Researcher: The target is ACR from Methanocella: MAVLRKGDGTVVASEVEMADTLLKQTIGLMFRKSIPSGYAMIFDMRREQYISIHMMFVFFPIDLVYLDRNRRIIDIKRHLRPWIGVAAAKKPARYAIELPDGTVEACGLKESETLEW

The starting binder is a nanobody: QVQLQESGGGLVQPGSSLRLSCAASGFTFSDFYDHWVRQAPGKGPEWVSIIDPDGDTINYATSVKGRFSISRDNPSKTLYLQMNSLRPEDSAVYYCARIGNYDDDRGGRHMRVAYRGQGTQVTVSS

Co-folded model of the target and the binder:
């Protein structure tokens, strides 16, 4: 069972969903009523590139982190607004991780930290 | 420019059937997933159904499963929703939505880009 952790072992999420199909990558969290605390959805873009992720049909706020190919946090978006939020990565990213609203603050996630899963 | 136009709504009695159509025009991406979404007055949007680009993966909201059927005709770029056994709670504006990812001409990738039309009204009332 996958667990999302900081390098010091801190658990960021214990309910990890990999967006490993085209359907999951296209839909993400769209149309869900909610996500539980301790949840994460991890997107693997397969290569580093500038990425914009849109919140249309996402009904609740989320936090989102972008990671490079070494799984290092390179951009943090807090409290992406439902419906209207857009998260454009400030640097090329390999991974995106969508998290419940407030997770970045609660876990103290910071740029340059490495995440493991 | 992608444009979507819904049609086929109307005022019907409970138990009736309706077939909604969604015509897509303009530039079309083969990687888009097609959806029906509905919104009743004073309520948030509700996802209804999804169909993948090839028609292989289809799913429905629990509230419509067994009564509604989504289909697509890729040559004509048309999405359909067959609605059977309609109930008053199905009354809503129905939207088709095309959702997908694309790469722009500057090397950037846009994830979960959504297009939707202006909707078609379905009213189920005696």
């Amino acid at each position: 069972m996958a667990v999302l952790r900081k390098g010091d072992g801190t658990v960021v999420a214990s309910e990890v969903e990999m967006a490993d199909t085209l359907l999951k990558q296209t839909i993400g969290l769209m149309f869900r009523k909610s996500i539980p605390s301790g949840y994460a959805m991890i997107f693997d873009m397969r290569r580093e590139q500038y990425i914009s992720i849109h919140m249309m049909f996402v009904f609740f706020p989320i936090d989102l982190v972008y990671l490079d190919r070494n799984r290092r946090i390179i951009d943090i978006k807090r409290h992406l607004r439902p419906w209207i939020g857009v998260a454009a990565a400030k640097k090329p990213a390999r991974y995106a991780i969508e998290l419940p609203d407030g997770t970045v603050e609660a876990c103290g996630l910071k740029e340059s930290e490495t995440l493991e899963w | 420019q992608v444009q979507l136009q819904e049609s086929g709504g109307g005022l019907v009695q409970p138990g009736s059937s309706l077939r909604l159509s969604c015509a897509a025009s303009g530039f079309t991406f083969s990687d888009f997933y097609d959806h029906w979404v509905r919104q009743a007055p004073g309520k948030g949007p509700e996802w209804v159904s999804i169909i993948d680009p090839d028609g292989d993966t289809i799913n429905y909201a629990t509230s419509v499963k067994g009564r509604f059927s989504i289909s697509r005709d890729n040559p004509s770029k048309t999405l359909y929703l067959q609605m059977n056994s309609l109930r008053p709670e199905d009354s809503a504006v129905y939207y088709c939505a095309r959702i997908g990812n694309y790469d722009d001409d500057r090397g950037g990738r846009h994830m979960r880009v959504a297009y939707r039309g202006q909707g078609t009204q379905v009213t189920v009332s005696s």

Where do they meet?

Modeller: The nanobody's CDR3 loop pairs backbone to backbone with target Tyr50, Ser52 and His54. Side chains from its loops and framework cover a largely hydrophobic surface including target Leu22, Leu23, Met30, Phe31 and Phe57. Numbering is sequential along each chain, not an antibody scheme. Every structure and outcome here is computed rather than measured.

Researcher: What does binder threonine 57 to valine do?

Modeller: Thr57, in CDR2, has no stable target contact. The variant ranks about level, so the parent sequence, meaning the best so far, stays. Valine finds no lasting partner either, though binder Ile58 now meets target Leu23.

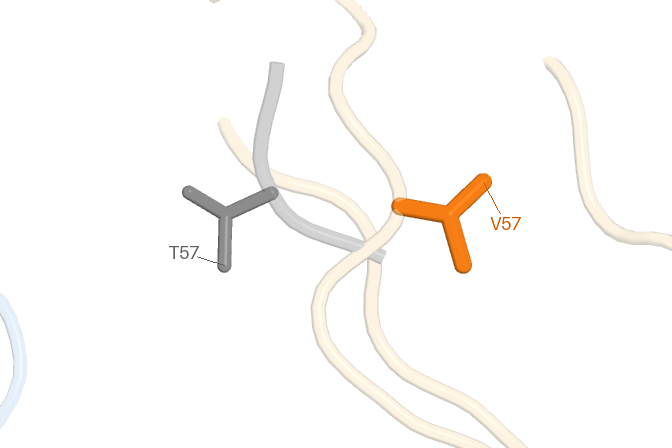
Threonine 57 to valine, old binder overlaid on the new pose, with no target residue near enough to draw; close-ups show old side chains gray, new ones orange and target residues blue. Throughout, dashed lines are the polar contacts of just the one model drawn; some don't hold up in repeat predictions, and the text doesn't count them.

Researcher: And isoleucine 99 to tyrosine, methionine 111 to leucine and arginine 112 to glycine, all in CDR3?

Modeller: Ile99 touches target Met30, Phe31 and Phe57; Met111 touches target Met45 and Ile53; Arg112 forms a salt bridge with target Glu98. The predicted loss is large. No reliable pose emerges, and no single substitution can be blamed.

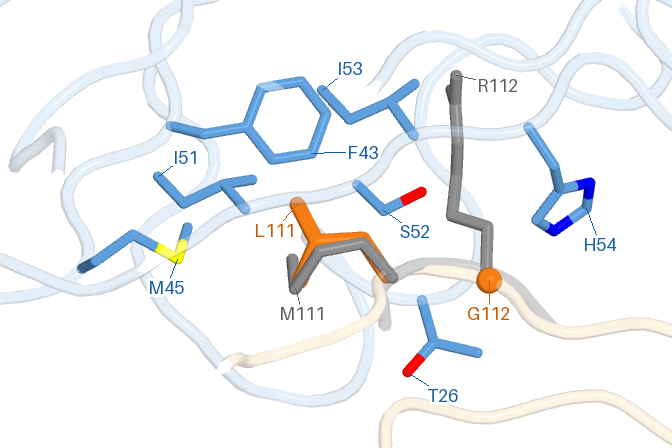
Methionine 111 to leucine and arginine 112 to glycine, near target Thr26, Met45 and Ile53.

Researcher: What about isoleucine 99 to arginine alone?

Modeller: Replacing that same contact with target Met30, Phe31 and Phe57 ranks worse. The pose is uncertain, but a charge probably suits this hydrophobic patch poorly.

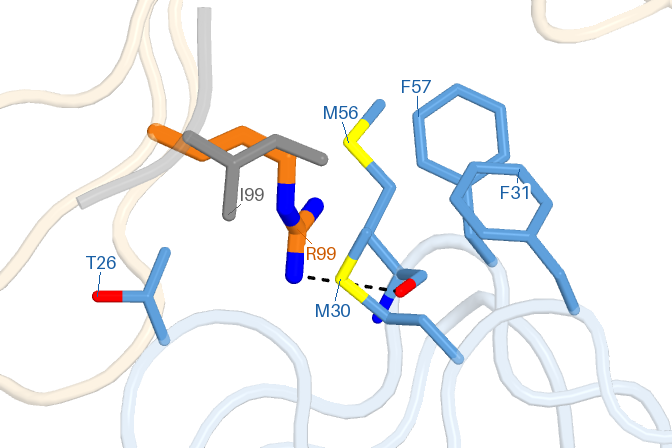
Isoleucine 99 to arginine, beside target Met30, Phe31 and Phe57.

Researcher: Isoleucine 50 to valine with isoleucine 99 to tryptophan?

Modeller: Ile50, in CDR2, rests against target Leu23 and Ile27, while Ile99 occupies that patch. This trial ranks far worse and yields no dependable pose. Tryptophan may be too bulky, or valine too short.

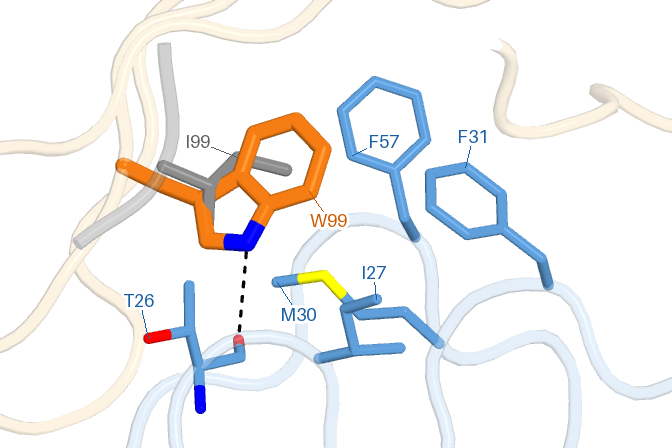
Isoleucine 99 to tryptophan, among target Met30, Phe31 and Phe57.

Researcher: Glycine 108 to arginine with arginine 112 to histidine?

Modeller: In CDR3, Gly108 grazes target Tyr50; Arg112 contacts target Thr26, Met30, His54 and Glu98. The pair brings a predicted gain and enters the parent sequence. Arg108 lies against target Tyr50 and hydrogen-bonds to Ser52 and the backbones of Ile51 and Ala89. His112 meets target Phe43 and hydrogen-bonds to Glu98 and the backbones of Gln25 and Thr26. Arginine's reach plausibly helps, though neither substitution is isolated.

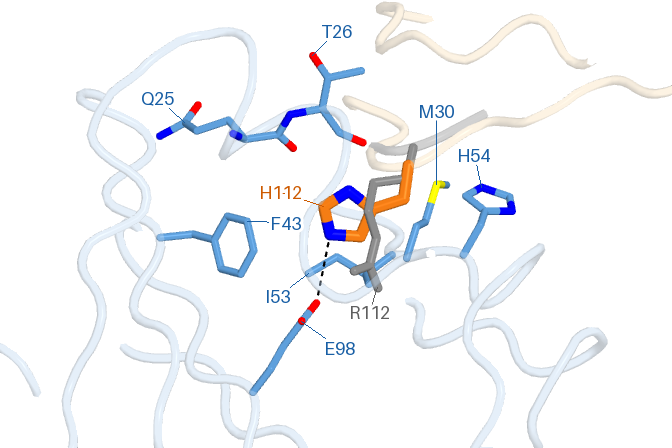
Arginine 112 to histidine, with target Gln25, Thr26, Phe43 and Glu98.

Researcher: How does arginine 109 to threonine fare?

Modeller: This CDR3 residue touches target Gln49 and pairs with the backbones of Tyr50 and Ser52. The ranking is essentially unchanged, so arginine stays. Threonine hydrogen-bonds to target Gln49, touches Ile51 and keeps the pairing, which may matter more than the side chain.

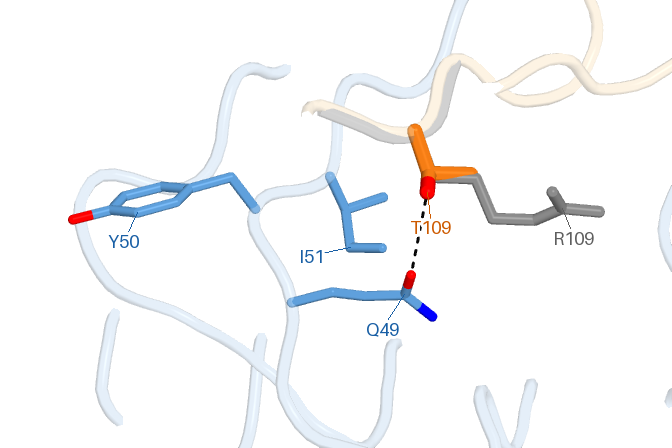
Arginine 109 to threonine, beside target Gln49, Tyr50 and Ile51.

Researcher: Aspartate 34 to methionine, aspartate 103 to glutamate and arginine 109 to valine?

Modeller: Asp34, in CDR1, has no persistent target contact; Asp103, in CDR3, brushes target Gln49, which Arg109 also touches. The trio ranks better and is carried forward. Val109 keeps the backbone pairing, while Met34 and Glu103 have no steady target partners. Framework Pro45 gains target Phe31 and Phe57, and framework Trp47 gains target Leu23, but other packing disappears. The contacts offer no clear explanation.

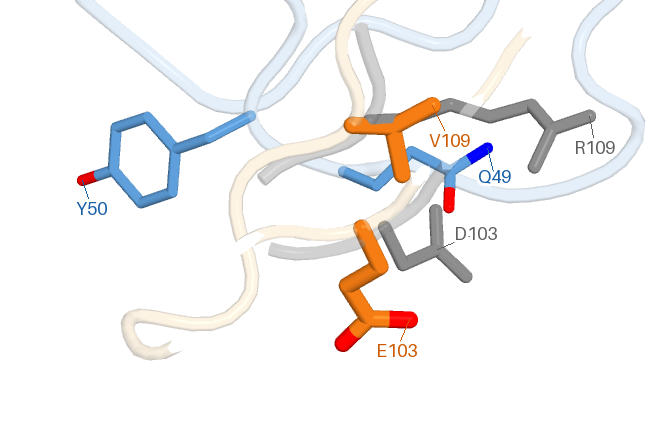
Arginine 109 to valine and aspartate 103 to glutamate, with target Gln49 and Tyr50.

Researcher: What of isoleucine 99 to tryptophan with valine 113 to tyrosine?

Modeller: Ile99 now touches target Met30 and Phe57; Val113, also in CDR3, touches target His54. The result is a predicted loss. Tyrosine keeps that contact and tryptophan adds target Thr26 and Phe31, but the framework loses some packing. Extra bulk may shift the binder.

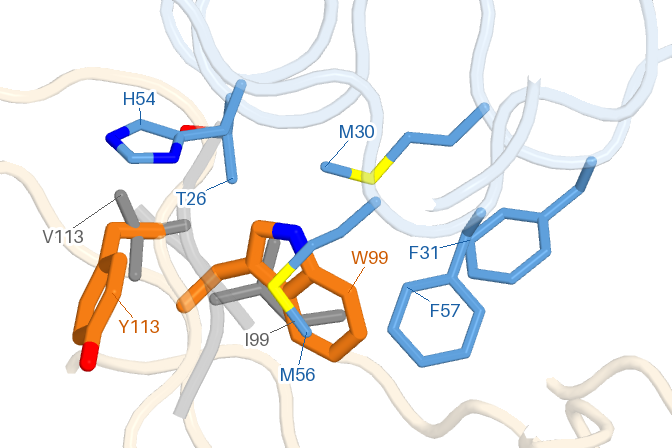
Isoleucine 99 to tryptophan and valine 113 to tyrosine, near target Met30, Phe31 and His54.

Researcher: Tyrosine 33 to methionine, glycine 107 to valine and valine 109 to leucine?

Modeller: Tyr33, in CDR1, contacts target Leu22; in CDR3, Gly107 skims target Tyr50 and Val109 supplies backbone pairing. The combination ranks far worse. Without a trustworthy pose, the cause remains open.

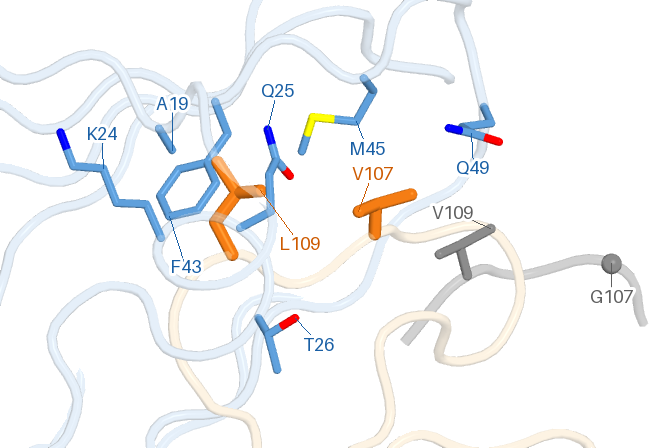
Valine 109 to leucine and glycine 107 to valine, overlaid on the parent's pose, with target Gln25, Phe43 and Gln49.

Researcher: Isoleucine 50 to valine, glycine 107 to alanine and alanine 114 to glycine?

Modeller: Ile50 meets target Leu23, Gly107 skims target Tyr50, and CDR3's Ala114 sits against target Met56 and Phe57. This trial ranks worse. All three replacements only graze those partners, and framework contacts are lost. Trimming binder positions 50 and 114 probably loosens the hydrophobic fit.

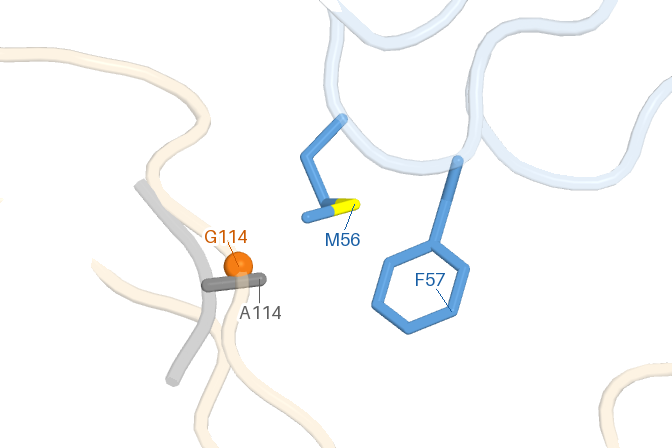
Alanine 114 to glycine, beside target Met56 and Phe57.

Researcher: And valine 109 to isoleucine with histidine 112 to proline?

Modeller: Val109 pairs with target Tyr50 and Ser52; His112 touches target Met30 and Phe43 and hydrogen-bonds to Gln25's backbone. A large predicted loss follows. Ile109 preserves the pairing, but Pro112 retains only target Met30, and its neighbours lose packing. Proline cannot donate hydrogen bonds and may distort the loop, though its effect is not isolated.

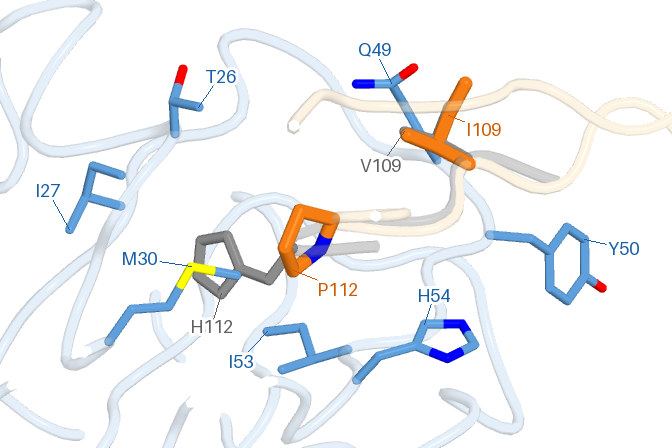
Histidine 112 to proline and valine 109 to isoleucine, with target Met30, Gln49 and His54.

Researcher: Histidine 110 to leucine by itself?

Modeller: His110, in CDR3, leans on target Ser52 and hydrogen-bonds to target His54. The variant ranks far worse. Leucine hardly reaches either, suggesting that this position needs a side chain able to hydrogen-bond.

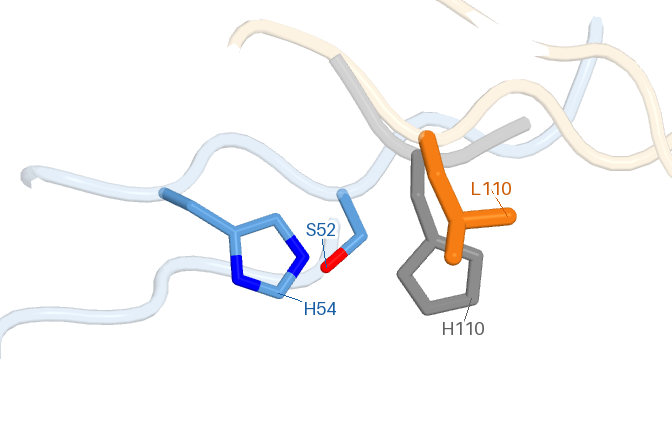
Histidine 110 to leucine, beside target Ser52 and His54.

Researcher: How about methionine 111 to asparagine?

Modeller: Met111 nestles among target Phe43, Met45, Ile51 and Ile53. The substitution causes a large predicted loss. Asparagine keeps the backbone bonds to target Ser52 and His54 but loses the packing, probably being too short and polar for this pocket.

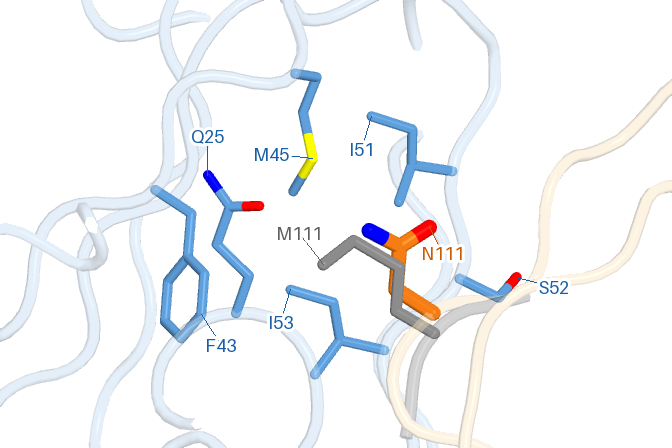
Methionine 111 to asparagine, among target Phe43, Met45, Ile51 and Ile53.

Researcher: Tyrosine 33 to phenylalanine with arginine 108 to leucine?

Modeller: Tyr33 touches target Leu22, and Arg108 hydrogen-bonds to target Ile51, Ser52 and Ala89. The pair ranks worse. Phe33 keeps its partner, while Leu108 lies against target Tyr50, Ile51 and Ser52 without those bonds. Losing them seems the likelier cause.

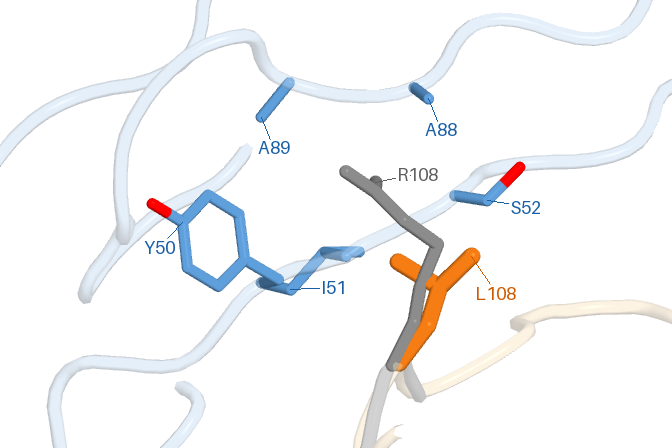
Arginine 108 to leucine, near target Tyr50, Ile51, Ser52 and Ala89.

Researcher: What does tyrosine 33 to isoleucine do?

Modeller: Tyr33 still rests on target Leu22. This variant ranks better and becomes the parent sequence. Ile33 contacts target Leu22 and Thr26, and binder Thr57 also reaches Leu22. A compact, branched side chain may let the loops settle closer to this helix.

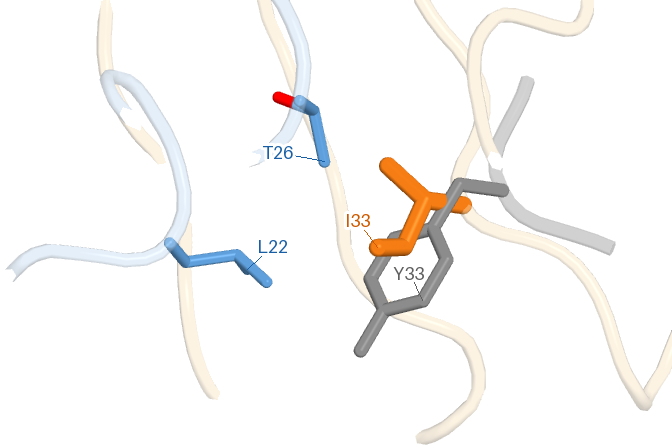
Tyrosine 33 to isoleucine, beside target Leu22 and Thr26.

Researcher: Which design ranks best overall?

Modeller: The one carrying Ile33, Met34, Glu103, Arg108, Val109 and His112. It ranks far better than the start, with a confidently predicted interface: QVQLQESGGGLVQPGSSLRLSCAASGFTFSDFIMHWVRQAPGKGPEWVSIIDPDGDTINYATSVKGRFSISRDNPSKTLYLQMNSLRPEDSAVYYCARIGNYEDDRGRVHMHVAYRGQGTQVTVSS

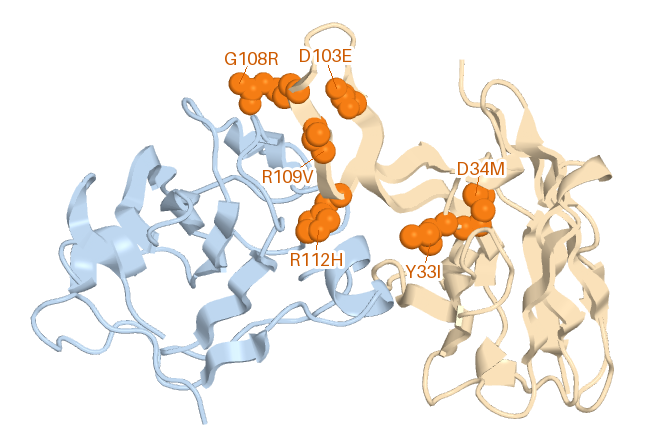
The whole final complex, target pale blue and binder pale orange, with side chains that differ from the start as orange spheres.

Researcher: What does this target want from a binder?

Modeller: The predictions favor a CDR3 whose positions 109 and 111 pair with the backbone of target Tyr50, Ser52 and His54. Along it, they favor hydrogen-bonding side chains at binder Arg108, His110 and His112, and a long hydrophobic one at Met111; position 109 is more tolerant.

Over the target's hydrophobic surface, they favor binder isoleucines at 33, 50 and 99, plus Ala114, supported by framework Val37, Pro45 and Trp47.

Single substitutions argue against arginine at binder position 99, leucine at 110 and asparagine at 111. Combined trials caution, less certainly, against large aromatics at 99, leucine at 108, glycine or proline at 112, and smaller residues at 50 and 114.